User: The target is a bacterial HD/PDEase domain-containing protein.

Target sequence: MTDETDPDAILRRIAGLLDVNGHHRYGLHDITQIQHALQAALLAEQAGDPDALVAAALLHDIGHMVHDLGENPAAEGIDDRHEEVGHAFLAGLFGPQVAEPVRLHVAAKRYLCATEADYFGRLSPDSVLSLSLQGGPMSPAEAAAFAALPHAAAAVRLRRYDEAAKVKGLATPDVQHFLPYVARCLGKVAS

Starting minibinder sequence: QTLREIYDEYVETMKKNPGIDRKKELERFIERVLEYMRKNPSGPFYEEQLEALKLVPEALKYFQ

Folding the sequences together gives this model.
């Protein structure tokens, strides 16, 4: 019987999700979901971010990897709510420093579209398509509420990495390189 | 060129070319919308975002 709290078993499960489902195409781009995840994690690492944000960047789209709605639900008119699905998976394993930026990274897109004048025009096509299904830009009241959340700043940083992590042919470290960040974050409930 | 005209050209292309790479044409349409948004900063930014977001779901009718 695998112990569900065993750190090594949890790491193997996470690596397995990334390896098995990560070969699928990411949105409308010529990269895979694993390539997107690795690029986001690399950006956070290169920025010198805390371990929790590097882990959050690696895992932010894990909700896409646990559903059965096909390779590109947004192109079929489906909001797969991957940030909520991903948060549900992560919240049982990590503290809010990992789980909350992931839950909020779609909201951070909506926030930036409402508060940053040129942000919408800098979105990739897949981000525009998904934004149209996710509720569009925030209202002023929604933006104010979002900005007051404890993890809003981390979610905004994660969102910028998410948007930048779409480069065809970019070399990155592999999943094993980033697993130590994930391991150091396991079981931390508060911070 | 207006967002409506960009959309109408996309629809015409999709209707005339049933064998076309539909994913690439949807991406091209959205990229043209984004280019329009970057070139027309003088309008109300929120209103142009809303118009673009109405047309993107409409474009999905032709993606299948």
């Amino acid at each position: 019987m695998t112990d569900e709290t065993d750190p090594d078993a949890i790491l193997r499960r996470i690596a397995g999700l990334l390896d098995v489902n990560g070969h699928h195409r990411y949105g409308l781009h010529d990269i895979t979901q694993i390539q997107h995840a690795l690029q986001a994690a690399l950006l956070a690492e290169q920025a010198g971010d805390p371990d929790a944000l590097v882990a959050a960047a690696l895992l932010h789209d894990i909700g896409h990897m646990v559903h059965d709605l096909g390779e590109n639900p947004a192109a079929e008119g489906i909001d797969d709510r991957h940030e909520e699905v991903g948060h549900a998976f992560l919240a049982g394993l990590f503290g809010p420093q990992v789980a909350e930026p992931v839950r909020l990274h779609v909201a951070a897109k909506r926030y930036l579209c409402a508060t940053e004048a040129d942000y919408f025009g800098r979105l990739s096509p897949d981000s525009v398509l998904s934004l149209s299904l996710q509720g569009g830009p925030m209202s002023p009241a929604e933006a104010a509420a979002f900005a007051a959340l404890p993890h809003a700043a981390a979610a905004v940083r994660l969102r910028r990495y998410d948007e930048a992590a779409k480069v065809k042919g970019l070399a990155t470290p592999d999943v094993q390189h980033f697993l130590p960040y994930v391991a150091r974050c396991l079981g931390k409930v508060a911070s | 060129q207006t967002l409506r005209e960009i959309y109408d050209e996309y629809v015409e292309t999709m209707k005339k070319n049933p064998g076309i790479d539909r994913k690439k044409e949807l991406e091209r349409f959205i990229e043209r919308v984004l280019e329009y948004m970057r070139k027309n900063p003088s309008g109300p930014f929120y209103e142009e975002q809303l118009e673009a977001l109405k047309l993107v779901p409409e474009a999905l009718k032709y993606f299948q």

All structures, and all verdicts on whether a mutation strengthens, weakens or preserves binding, are computed rather than measured.

What does Y46R/F63Y do to the binder?

Advisor: Both positions lie in binder helix 3, where Y46 rests against target P137 and F63 against target A75. The pair is expected to help and becomes the working design. R46 hydrogen-bonds to the backbone of target M138, Y63 keeps the A75 contact, and binder E31 loses touch with target P125. The new hydrogen bond may explain the gain, though neither mutation is tested alone.

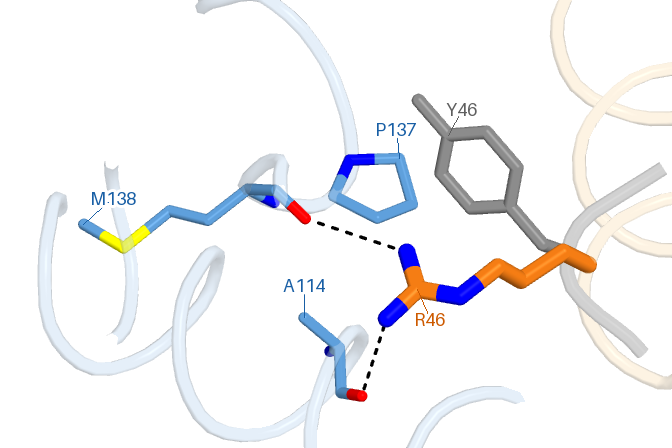
Y46R is shown with the old side chain gray, the new one orange, and target A114, P137 and M138 blue. The close-ups each come from a single predicted structure, whose polar contacts are dashed; a bond that most other predictions lack is treated as absent in the text.

User: What about K23R, in helix 2?

Advisor: In the working design, K23 only grazes target G27. Arginine scores above lysine and is carried forward. It lies against target R25 and L28, hydrogen-bonds to the L28 backbone and forms a salt bridge with target D30. Its broad guanidinium group can engage several partners at once, which probably outweighs the nearby positive charge of R25.

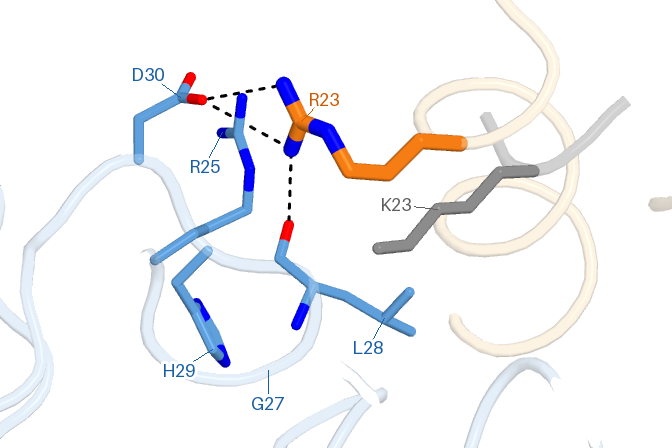
K23R is shown with target R25, G27, L28 and D30.

User: How does L60Y fare?

Advisor: L60, in helix 3, touches target A75 and L129. The mutation is expected to hurt, so leucine stays. Tyrosine reaches the same two residues, but binder Y63 loses target A75 and binder E27 loses target P125. The larger ring may disturb how the helices sit.

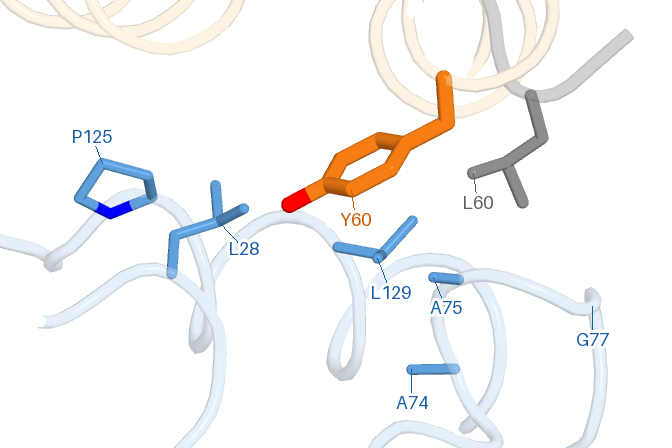
L60Y appears beside target A75 and L129.

User: And L34V?

Advisor: From helix 2, L34 contacts target F120, G121, P125 and V128. This design scores about level with the working design, which keeps leucine. Valine retains only G121, while binder R46 gains contact with target M138 and S139, and binder L50 with target P137. Those gains may offset the shorter side chain's losses.

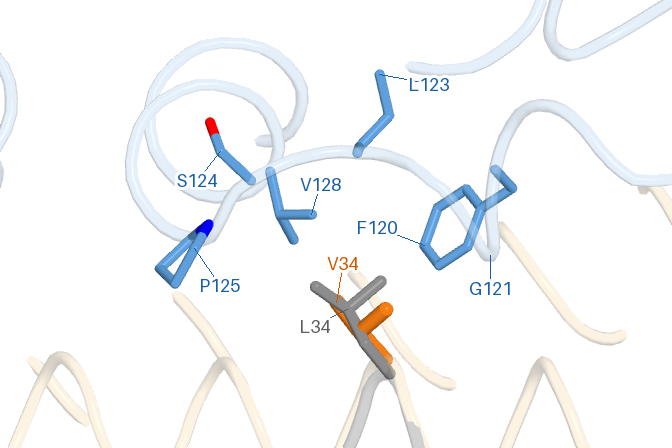
L34V is drawn with target F120, G121, P125 and V128.

User: What happens with E27D/R38I?

Advisor: Both are in helix 2. E27 touches target P125, while R38 lies against target G121 and hydrogen-bonds to its backbone. The pair scores far below the working design and is dropped. D27 touches target L28 instead, and I38 meets target F120 and G121 without the hydrogen bond. Binder R23 also loses its salt bridge to target D30. Losing these polar interactions could explain the fall, but the blame cannot be assigned to either mutation.

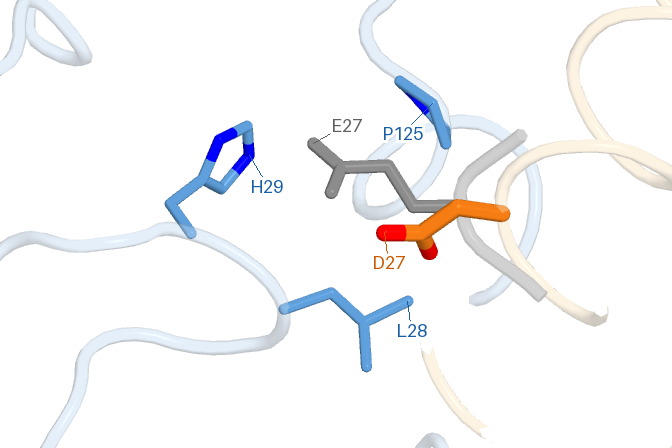
E27D is shown with target L28, H29 and P125.

User: What do the predictions say about E31M/Q49R?

Advisor: E31, in helix 2, touches target P125 in the current model. Q49, in helix 3, contacts target F120 and P137 and hydrogen-bonds to the backbone of target C113. Together the mutations are expected to hurt badly, and neither is kept. M31 still touches P125. R49 bonds to the backbones of target C113 and A117 and stays against F120, but loses P137. A charge may be costly on this largely nonpolar patch, although E31M could also contribute.

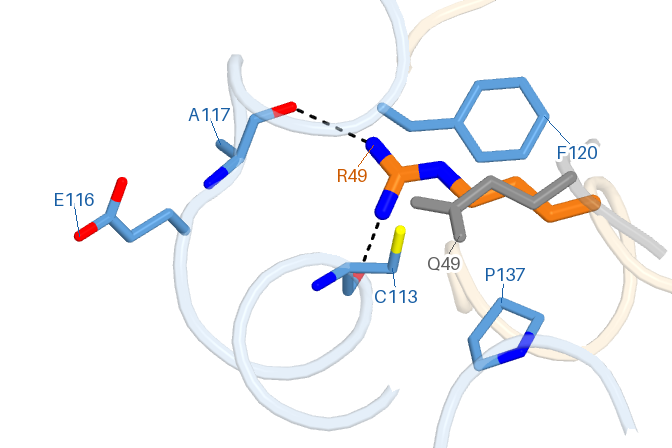
Q49R appears with target C113, A117, F120 and P137.

User: How about Q49M on its own?

Advisor: This replaces the same glutamine, with its bond to target C113 and its contacts with F120 and P137. The design scores above the working design and takes its place. M49 nestles against all three without the hydrogen bond. Binder F45 now meets target F120, and binder L50 takes over from L53 against target P137. The patch appears to favor a flexible, nonpolar side chain over a polar one that must shed water to fit.

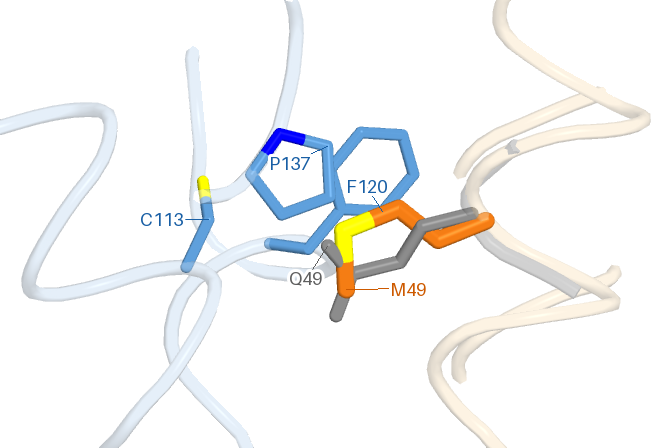
Q49M is drawn with target C113, F120 and P137.

User: What is the effect of R23W/L60M?

Advisor: R23 engages target R25, L28 and D30, and L60 sits against target A75 and L129. The combination is expected to hurt and is set aside. W23 touches target L28, N72 and A75 but lacks arginine's salt bridge and hydrogen bond, while M60 keeps only L129. Either loss could matter.

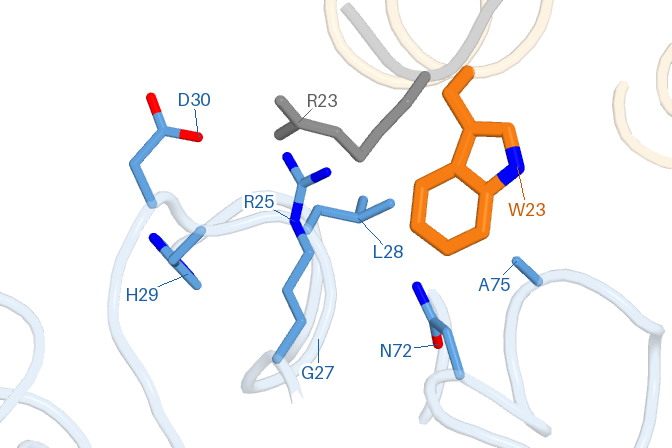
R23W is shown among target R25, L28, D30, N72 and A75.

User: And R23F/M37I?

Advisor: R23 has those same partners, and M37, in helix 2, touches target F120. The predicted result is about unchanged, so the working design stands. F23 lies against target R25 and L28, I37 keeps F120, and binder F45 loses it. The salt bridge thus seems dispensable in this pairing. Perhaps removing the repulsion from R25 compensates, or perhaps I37 does.

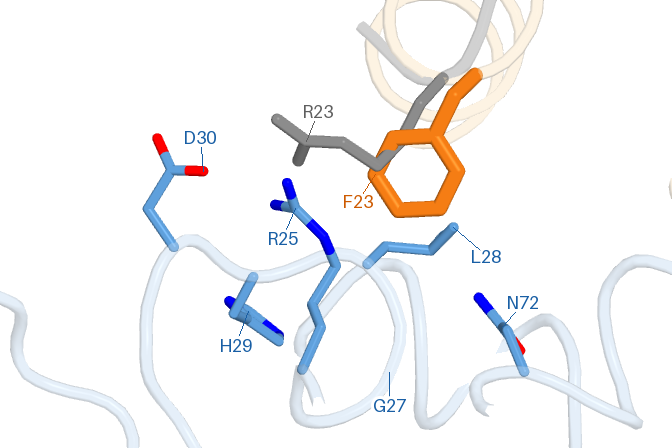
R23F appears with target R25, L28 and D30.

User: Where does R38Y/M49Y land?

Advisor: R38 hydrogen-bonds to the backbone of target G121, and M49 contacts target C113, F120 and P137. This design scores far below the working design and is discarded. Y38 hardly reaches G121. Y49 keeps F120 and P137 and bonds to the C113 backbone, while neighboring contacts rearrange, with binder F45 and L50 losing theirs and binder L53 and V56 gaining others. A rigid ring may fit poorly at either site.

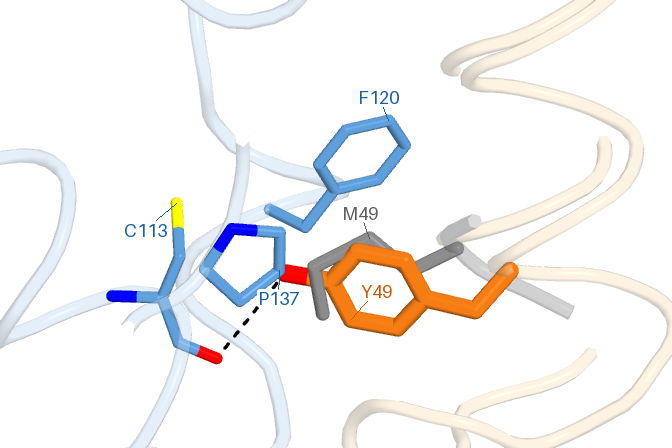
M49Y is shown beside target C113, F120 and P137.

User: What about F45I/L60E?

Advisor: F45, in the loop before helix 3, touches target F120, and L60 touches target A75 and L129. The pair is expected to hurt severely and is not kept. The binder cannot be placed reliably on the target, so its new contacts are unknown. A carboxylate facing alanine and leucine is a plausible problem, as is losing the aromatic ring at position 45.

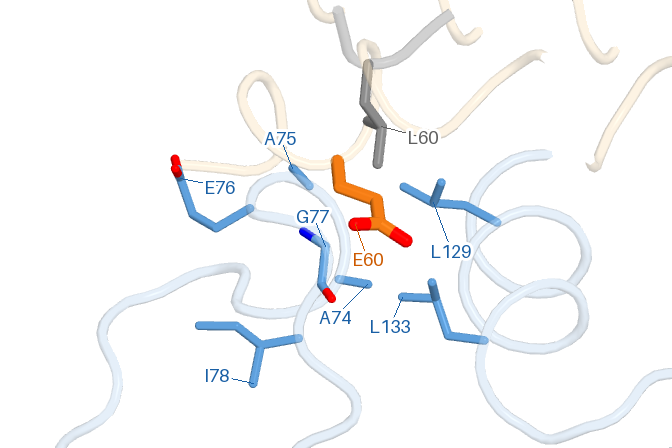
L60E is laid onto the earlier design's pose, near target A75 and L129.

User: How does L34I/R38Q compare?

Advisor: L34 contacts target F120, G121, P125 and V128, and R38 bonds to the G121 backbone. The pair scores above the working design, and both mutations are carried forward. I34 touches G121 and V128, and Q38 touches G121 with no hydrogen bond in this model. These sparser local contacts do not explain the gain. It may come from binder R46, which settles against target P137, M138 and S139.

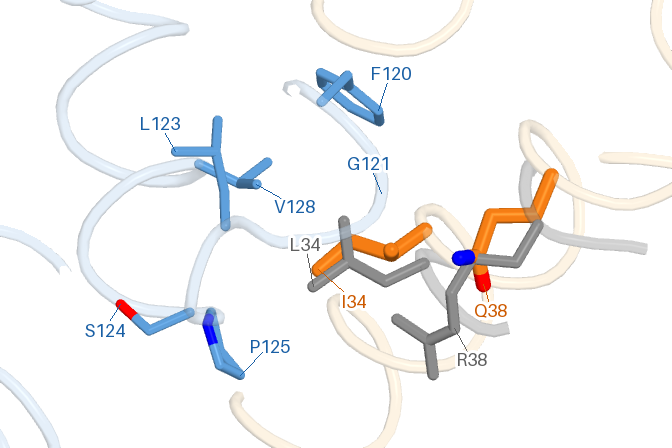
L34I and R38Q are drawn with target F120, G121, P125 and V128.

User: What comes of I30E/L60M?

Advisor: Binder I30, in helix 2, rests on target P125 and V128, and L60 on target A75 and L129. The design scores far below the working design, so both original residues stay. No dependable binding arrangement emerges. Placing a charge against proline and valine is a likely penalty, but L60M also appears in an earlier unfavorable pair and may share the blame.

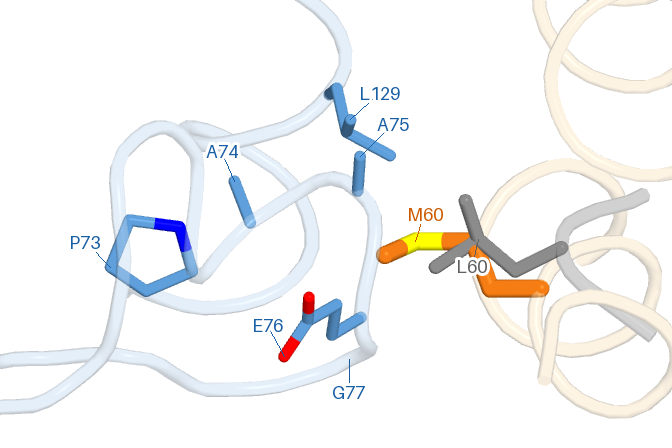
L60M is shown with target A74, A75 and L129.

User: And R23K/L60Y?

Advisor: R23 contacts target R25, bonds to the L28 backbone and pairs with D30, while L60 meets target A75 and L129. These mutations are expected to hurt greatly and are dropped. The binder shifts on the target, and K23 is left near the like charge of R25 without arginine's favorable contacts. Y60 gains hydrogen bonds to the backbones of target E76 and G77 but leaves L129, and binder E27, R46 and Q64 each lose an interaction. This agrees with the single mutations, where the predictions prefer arginine at 23 and leucine at 60.

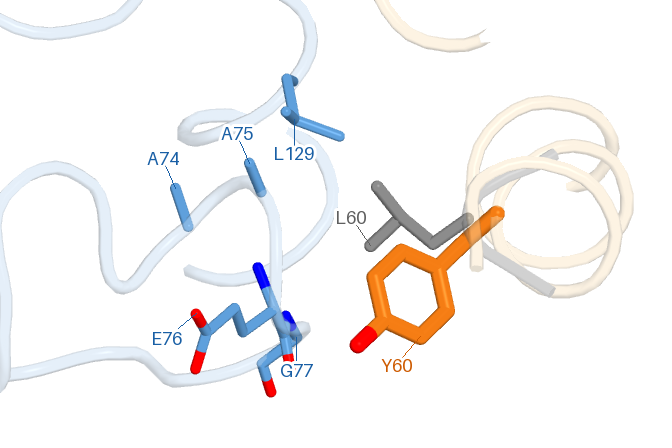
L60Y appears with target A75, E76, G77 and L129.

User: What does E27K/P57K do?

Advisor: E27 touches target P125, and P57, within helix 3, touches target S132. The pair is expected to help and becomes the working design. K27 keeps P125, K57 meets target L133, and binder I30 gains target L129. Neither lysine forms a salt bridge. Replacing proline may let helix 3 form more regularly, and added positive charge may suit nearby acidic target residues, but the two mutations are not tested separately.

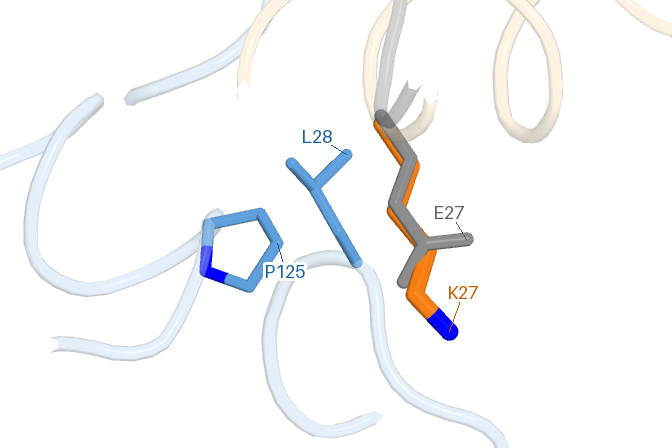
E27K is drawn with target L28 and P125.

User: Which design is best overall, and what does this target want from a binder?

Advisor: The best carries K23R/E27K/L34I/R38Q/Y46R/Q49M/P57K/F63Y. It scores far above the start, and its interface is predicted with confidence.

Final sequence: QTLREIYDEYVETMKKNPGIDRRKELKRFIERVIEYMQKNPSGPFREEMLEALKLVKEALKYYQ

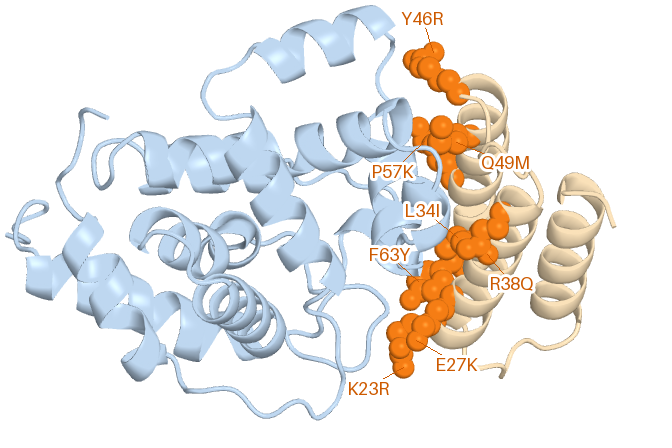
The whole final complex is shown with the target pale blue, the binder pale orange, and side chains that differ from the start as orange spheres.

The predictions favor a nonpolar face across binder helices 2 and 3. I30, I34, M37, L53 and V56 cover the target surface around F120, P125, V128 and L129. Single mutations support flexible methionine at 49, against target C113, F120 and P137, and leucine over tyrosine at 60, against target A75 and L129. Position 34 accepts several aliphatic side chains.

Around that face, the predictions favor polar side chains that reach the target's backbone. In the final model, binder R23 bonds to target L28 and pairs with D30, binder Q38 bonds to target G121, and binder R46 bonds to target P137 and M138. Of these, only R23 is supported by a single mutation, and phenylalanine is tolerated there alongside M37I. Binder K27, K57 and Y63 also have support only from pairs.

The predictions argue against lysine at 23 and tyrosine at 60. More tentatively, since the evidence comes from paired mutations, they disfavor charges at 30, 49 and 60, methionine at 60, tyrosine at 49, and isoleucine or tyrosine at 38. Extra hydrogen bonds do not ensure better predicted binding when nonpolar contacts are lost along the way.